# Shaping a minibinder against a DUF4439 domain

The starting design was a minibinder of 64 residues that laid its second, third and fourth helices against a largely helical target, a DUF4439 domain-containing protein from Lawsonella.

Target sequence: MVAGCTQGRQNTVDPLYQLLASAQSDVAAASSLRSSSAHVNDVITVRKAHIAALQAEISRQEKLWEKPATPSSSAPHTVGSLKKLRRHLTDASQEALTVVASSAGYRAGLAGSIAASCNALAKVVLS

Starting binder sequence: SEAEEKLEKVFEEKGIDLEEFTEQFKEMLKKNPTLAKVFKEAYGASDIDEILDKAYELIAEALS

Co-folded model of the target and the binder:
């Protein structure tokens, strides 16, 4: 078993991939819940904007450096309730704050915007 | 504002430009009016300055 090879490439891959996967999961989950609340559409709209911004920044960074292997995508999950979607948004905010803490410049600012936006979404999604 | 000053200190320590964050966040709000609506409903933030203050507060508290 050769563990050293995986540590050098995938573990140093752009942390924004985690935020992207989280945003894509939220869109998928919210799309399956569309009839449940008017705020579900707000989640879709905002998280799609996050997906676009994340994809643009990830692409910009990969053009500047040798492209790392894309991390394994998380399987999108259909969240079965608005309560679970709220928790997903809360977790997404915390993940984004972790990225702020480990980043600088534009990327940290993007992660901060995502964190604040997910917090706000979590607050309204059950109302 | 107090929240802005607190976040500026934290961002300075991490090499993050608060003005750049602020302009980036404003652009996102302009492109997505739904986000502004969400902040108004979540926190009672009625204008861009109140939305920014809330965002500053949330991030600063979490990172401090």
């Amino acid at each position: 078993m050769v563990a050293g090879c995986t540590q050098g490439r995938q573990n140093t891959v752009d942390p924004l991939y985690q935020l992207l996967a989280s945003a894509q999961s939220d869109v998928a989950a919210a799309s399956s819940l569309r009839s449940s609340s008017a705020h579900v559409n707000d989640v879709i709209t905002v998280r799609k904007a996050h997906i676009a911004a994340l994809q643009a920044e990830i692409s910009r960074q990969e053009k500047l450096w040798e492209k790392p292997a894309t991390p394994s995508s998380s399987a999108p999950h259909t969240v079965g309730s608005l309560k679970k979607l709220r928790r997903h948004l809360t977790d997404a905010s915390q993940e984004a704050l972790t990225v702020v803490a480990s980043s600088a410049g534009y990327r940290a600012g993007l992660a901060g915007s995502i964190a604040a936006s997910c917090n706000a979404l979590a607050k309204v999604v059950l109302s | 504002s107090e929240a802005e000053e607190k976040l500026e200190k934290v961002f300075e320590e991490k090499g993050i430009d608060l003005e750049e964050f602020t302009e980036q966040f404003k652009e996102m709000l302009k492109k997505n009016p739904t986000l502004a609506k969400v902040f108004k409903e979540a926190y009672g933030a009625s204008d861009i300055d109140e939305i920014l203050d809330k965002a500053y507060e949330l991030i600063a508290e979490a990172l401090s």

Binder helix 2 lay along the target from Tyr106 to Ser113, and helix 4 touched target Leu97, Gly112 and Asn119. Helix 3 spanned the target surfaces around Asp42 and Ala120, with binder Lys37 forming a salt bridge to Asp42. All structures and binding effects described here were predicted by computation, and none was measured.

Each round made replacements in the parent sequence, meaning the best binder up to that point, and was compared with it.

## Helix 3 beside target His39 and Ala120

In round 1, E41N/A42E was computed to be strongly unfavorable. Binder Glu41 had hydrogen-bonded to target His39, and binder Ala42 had rested against target Ala120 and Lys123. The variant could not be placed on the target with confidence, so its contacts offered no explanation.

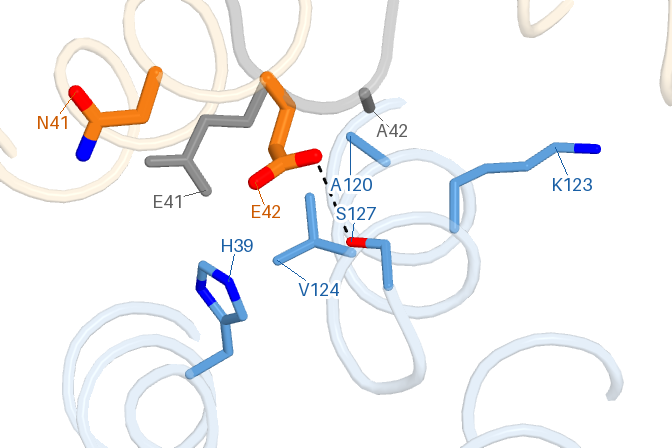
E41N/A42E near target His39, Ala120 and Lys123, with old side chains in gray, new ones in orange and target residues in blue. Here and below, any dashes link polar atoms that lie close in one sampled model; the discussion ignores those that don't recur across predictions.

Round 2 introduced K37R/E41M/Y43F, which performed about as well as the parent sequence in silico and was not retained. Binder Arg37 preserved the salt bridge. Met41 gave up the hydrogen bond to target His39 for packing and removed a negative charge near target Asp42, while Phe43 kept its packing but lost the hydrogen bonds to target Asn119 and Ala120. Gains and losses may have canceled.

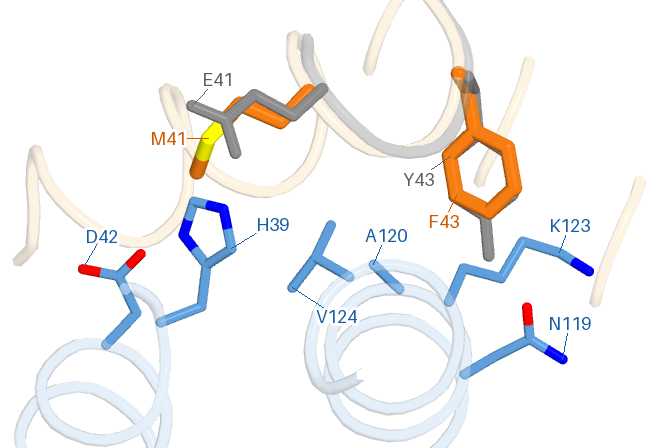
Y43F and E41M with target His39, Asp42, Asn119 and Ala120.

## Helices 2 and 4 and neighboring contacts

The E19S/L58F variant of round 3 outperformed the starting design in silico and became the parent sequence. Binder position 19 made no steady target contact in either form. Leu58 had reached only target Asn119, whereas Phe58 also covered Leu97, Ala115 and Ala116. The broad ring probably helped by burying more nonpolar surface, although it was not tested alone.

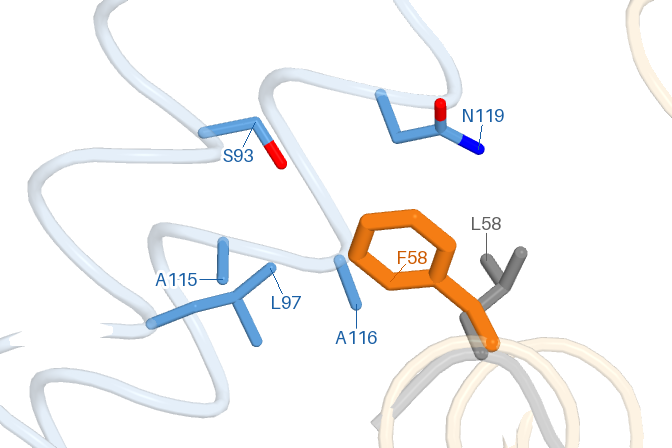
L58F with target Leu97, Ala115, Ala116 and Asn119.

Round 4, E20D/Q24I/I59L, was computed to be favorable, and all three replacements were carried forward. Binder Gln24 had hydrogen-bonded to the target backbone at Tyr106 and Leu110; Ile24 instead packed against both residues and Gly109. Binder Asp20 and Leu59 kept their predecessors' contacts with target Gly105 and Gly112, respectively. The patch around Tyr106 may suit a nonpolar branched side chain better than an amide, which is costly to strip of water.

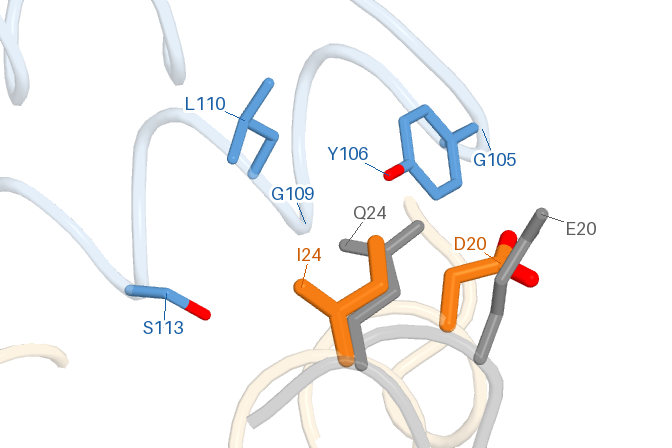
Q24I and E20D beside target Gly105, Tyr106, Gly109 and Leu110.

In round 5, I16L/D20T/A42L/L63E underperformed badly in silico and was discarded. Binder Leu16 shifted from target Val100 toward Gly109, Thr20 only grazed the target, and Leu42 reached nothing that alanine had not. Glu63 lost the leucine's packing against target Leu97 and Val100, a greasy surface ill suited to a carboxylate. Binder Tyr43 also lost its hydrogen bond, leaving several plausible causes.

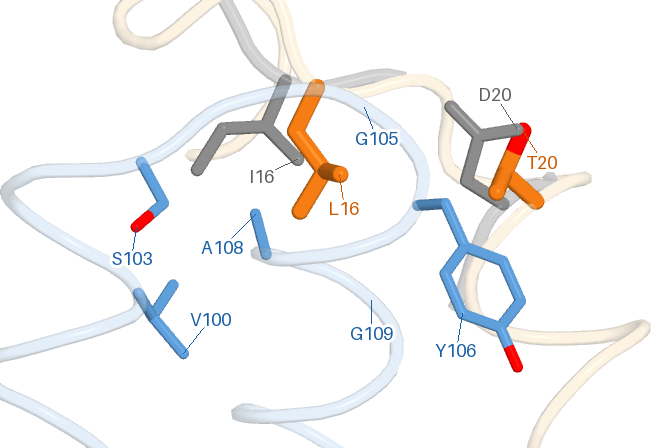
I16L and D20T near target Val100, Gly105, Ala108 and Gly109.

T34S/L59F, in round 6, was computed to be highly unfavorable. Binder Thr34 had touched target Asp42, Thr45 and Val46, but serine, lacking the methyl group, kept only Thr45. Phe59 added contacts with target Leu97 and Val100. Either the lost packing mattered more, or the ring fitted poorly over target Gly112.

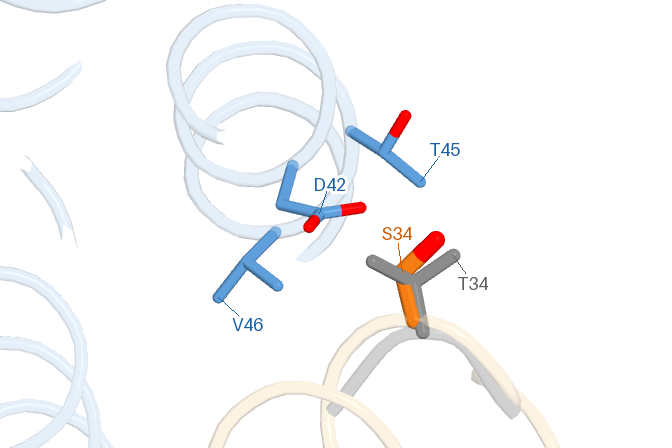
T34S against target Asp42, Thr45 and Val46.

## Helix 3 around target Asp42 and Val46

Round 7 combined V38H/L63E and underperformed the parent sequence by a wide margin in silico. Binder His38 gained a hydrogen bond to target Asp42 and reached Val124, but lost the valine's contact with Ala120. Glu63 scarcely reached target Leu97 and Val100. Both replacements put polar groups beside nonpolar surfaces, a cost that the new bond apparently did not repay.

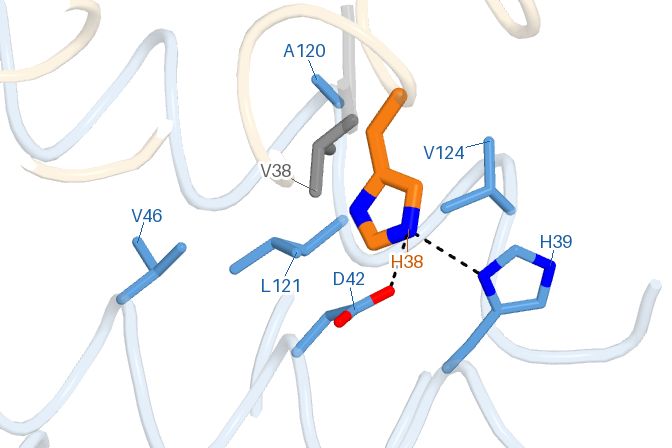
V38H among target Asp42, Ala120, Leu121 and Val124.

For K37E/V38E/Y43L in round 8, the computed effect was unfavorable. Reversing the charge at binder position 37 abolished the salt bridge. Glu38 hydrogen-bonded to target His39, but left Ala120 and Leu121 and brought a like charge close to Asp42. Leu43 touched target Ala120 but could not reproduce the tyrosine's bond to Asn119. Charge repulsion and lost polar contacts probably both contributed.

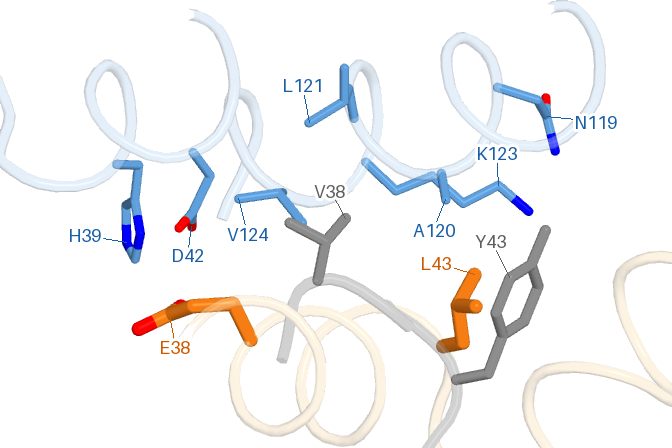
V38E and Y43L near target His39, Asp42, Asn119 and Ala120.

The round 9 variant, K37R/E41D/A55L, fell far behind in silico. Binder Arg37 maintained the salt bridge, while Asp41 still touched target His39 but placed its charge near Asp42. Leu55 pressed on target Ala116, which alanine had only brushed. Binder helix 2 lost contacts with target Gly105, Leu110 and Ser113, so the extra bulk may have shifted the binder.

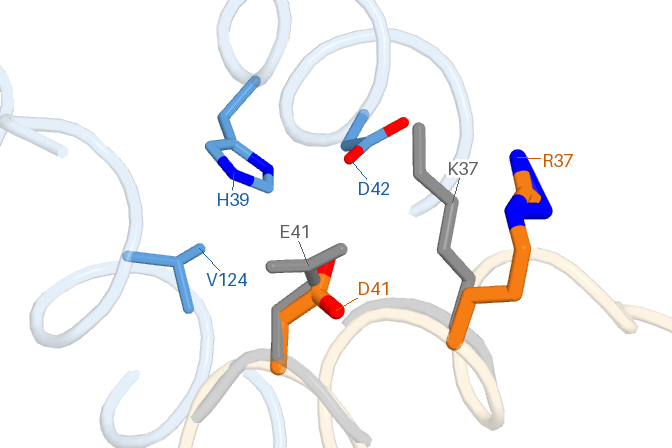
E41D and K37R around target His39 and Asp42.

In round 10, L35V/A62E proved strongly unfavorable in the computation. The shorter binder Val35 kept target Val46 and gained Thr45, but no longer reached Ser117. Glu62 put a carboxylate against target Leu97, where alanine had offered a methyl group, and the Lys37 salt bridge disappeared. Partial burial of the new charge was a plausible cause.

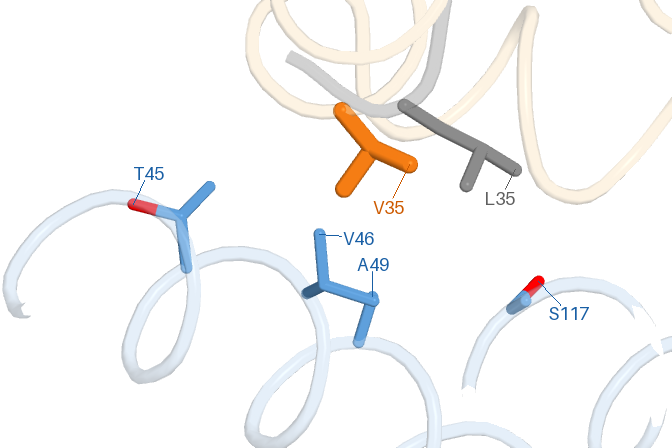
L35V with target Thr45, Val46 and Ser117.

## Helix 2 along target Gly105 to Ser113

Round 11 tested I24F/E41H/A55I/L63F, which underperformed severely in silico. Binder Phe24 exchanged target Gly109 for Ser113, His41 added contact with target Val124 and a hydrogen bond to Ser127, Ile55 met target Ala116, and Phe63 extended to target Ala101. However, binder Asp20 and Leu59 lost touch with target Gly105 and Gly112. The bulkier side chains may have held the binder off this shallow surface.

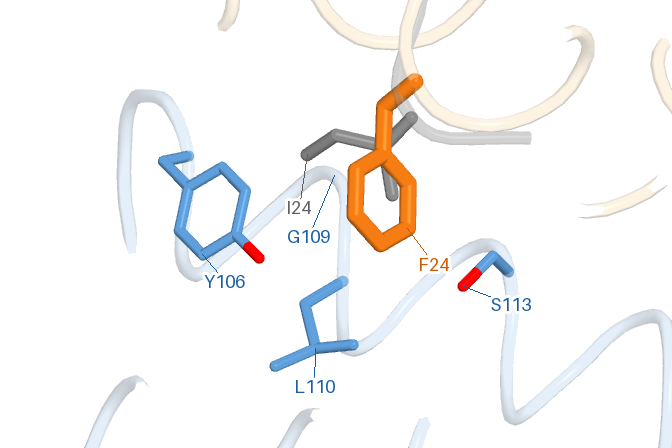
I24F over target Tyr106, Gly109, Leu110 and Ser113.

D20E/I24Q/F58L restored three starting residues in round 12 and was computed to be unfavorable. Binder Glu20 added contact with target Tyr106, and Gln24 regained its backbone hydrogen bonds, but Leu58 withdrew from target Leu97, Ala115 and Ala116. This agreed with rounds 3 and 4 in suggesting that nonpolar coverage was worth more than those bonds.

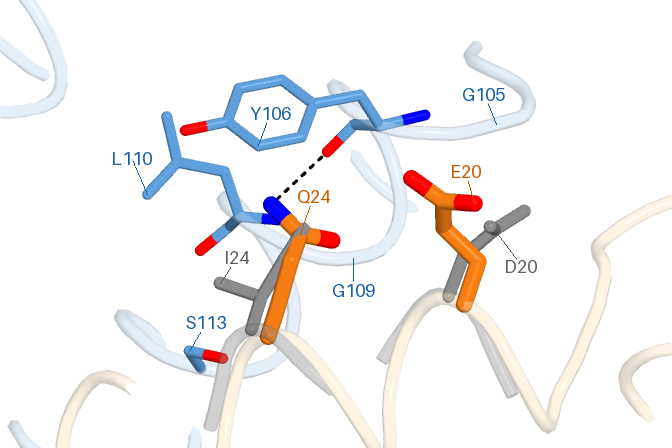
I24Q and D20E beside target Gly105, Tyr106 and Leu110.

With F25W/N32Q/F39L in round 13, the binder underperformed markedly in silico. Binder Trp25 extended from target Ser113 onto Ala116, while Leu39 gave up the phenylalanine's contacts with target Ala116 and Ser117. Gln32 settled against target Ala49. Binder Met28 and Leu35 also lost contacts, suggesting that resizing the aromatic residues had disturbed the central packing.

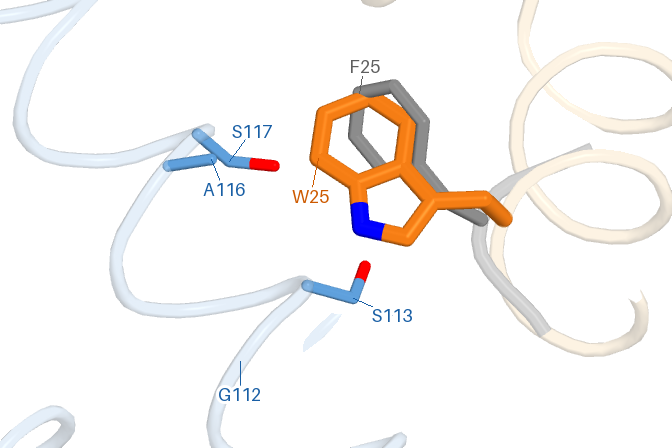
F25W facing target Ser113 and Ala116.

Round 14, E23D/I24P, was computed to be roughly neutral, so the parent sequence stayed. Binder position 23 remained without a steady target contact, and Pro24 retained target Tyr106 but lost Gly109 and Leu110. Proline also tends to strain a helix, and the contacts did not explain why it was tolerated.

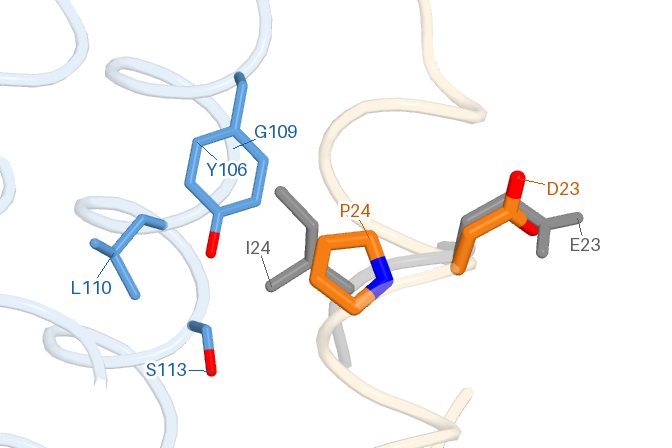
I24P and E23D near target Tyr106, Gly109 and Leu110.

A large unfavorable effect was computed for F11Y/F21H/L35P/K37F in round 15. Binder Tyr11 made firmer contact with target Val100, but His21 traded target Ser113 for Gly109, Pro35 lost target Ser117, and Phe37 gave up the salt bridge without finding a new partner. Any of these losses, or a proline distorting helix 3, could have been responsible.

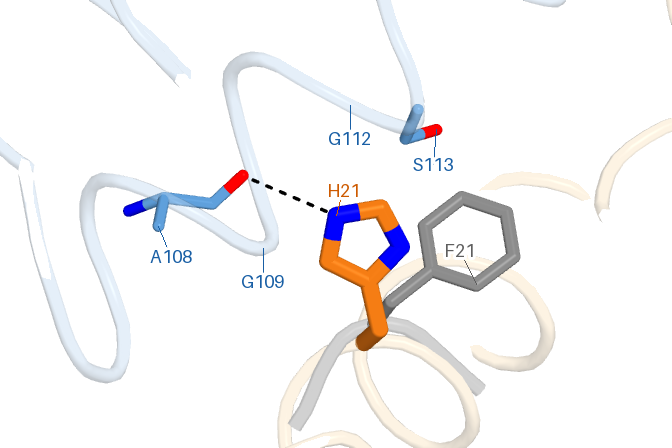
F21H above target Gly109, Gly112 and Ser113.

In round 16, F21N/E41K/A62H greatly underperformed the parent sequence in silico. Binder Lys41 formed a salt bridge with target Asp42 and a hydrogen bond to His39. Asn21, however, touched only target Gly109, abandoning Gly112 and Ser113, and His62 set a polar ring against target Leu97. Glycine leaves the helix backbone exposed, and the flat ring of Phe21 had probably covered it better.

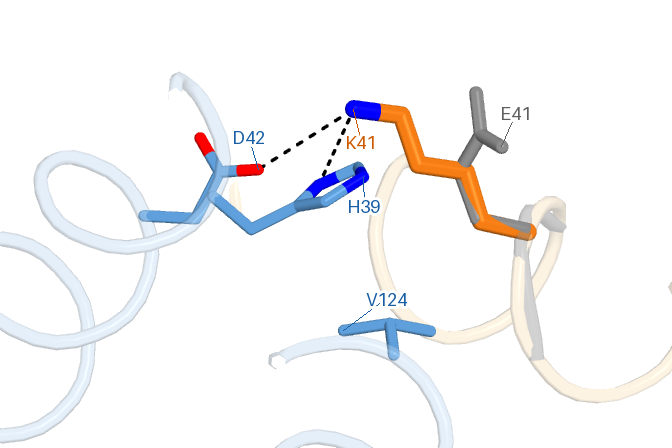
E41K beside target His39 and Asp42.

## Helix 3 and the loop leading into it

A3P/I24V/N32T/E41L outperformed the parent sequence in silico in round 17 and took its place. Binder position 3 stayed clear of the target, and Val24 kept the isoleucine's contacts. Thr32 packed against target Val46 and Ala49, which asparagine had only skimmed. Leu41 kept target His39 and, like binder Val38, gained Val124. Wider nonpolar contact and one less acidic group near target Asp42 may have helped, though no replacement was isolated.

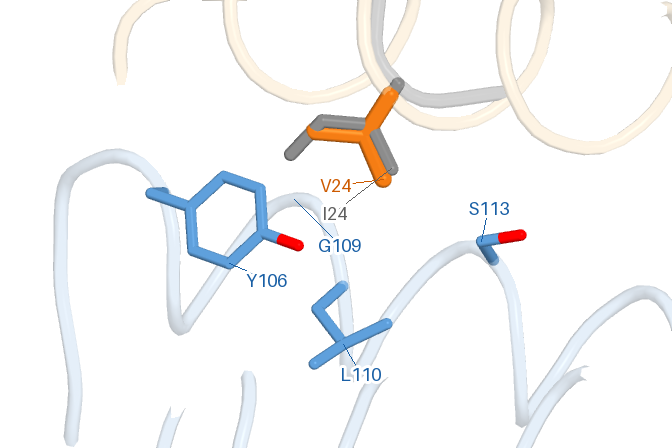
I24V against target Tyr106, Gly109 and Leu110.

Round 18 introduced L35V/V38A, which made little computed difference and was not kept. Binder Val35 lost target Ser117, and Ala38 made only glancing contact with target Ala120, Leu121 and Val124. Both positions apparently tolerated smaller nonpolar residues, which pointed toward A62E as the likelier liability in round 10.

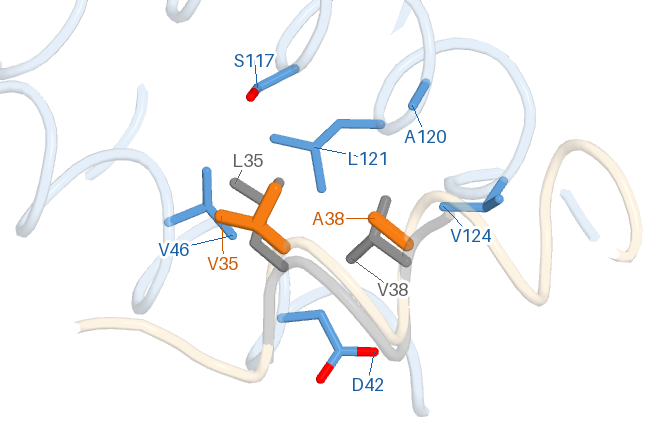
V38A and L35V with target Val46, Ser117, Ala120, Leu121 and Val124.

## What the target wants from a binder

The best design came from round 17 and carried A3P/E19S/E20D/Q24V/N32T/E41L/L58F/I59L. It far outperformed the starting design in silico, and its interface was predicted with confidence.

Final binder sequence: SEPEEKLEKVFEEKGIDLSDFTEVFKEMLKKTPTLAKVFKLAYGASDIDEILDKAYEFLAEALS

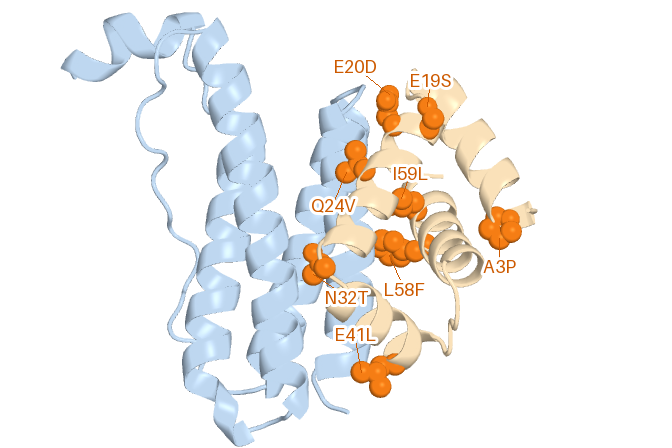
The final complex, with the target in pale blue, the binder in pale orange and side chains that differ from the start as orange spheres.

The predictions favored close nonpolar coverage, although replacements always came in groups and individual preferences remained inferences. On binder helix 2, this meant Phe21 and Phe25 over target Gly112 and Ser113, with valine or isoleucine at position 24 against target Tyr106 and Leu110. On helix 4, it meant Phe58 spanning target Leu97 to Ala116, supported by Leu59, a small Ala62 and Leu63.

In and just before helix 3, the favored binder had Thr32 and Thr34 near target Val46, aliphatic residues at positions 35 and 38, Phe39 and Ala42 against target Ala120, and Leu41 beside target His39 and Val124. Lysine or arginine at binder position 37 paired with target Asp42. Tyr43 supplied a hydrogen bond to target Asn119, though phenylalanine appeared tolerable.

The predictions argued against added acidic groups near target Asp42 or Leu97, polar residues at binder positions 21 and 38, and extra bulk at position 55. New hydrogen bonds and salt bridges did not rescue variants that gave up nonpolar packing elsewhere.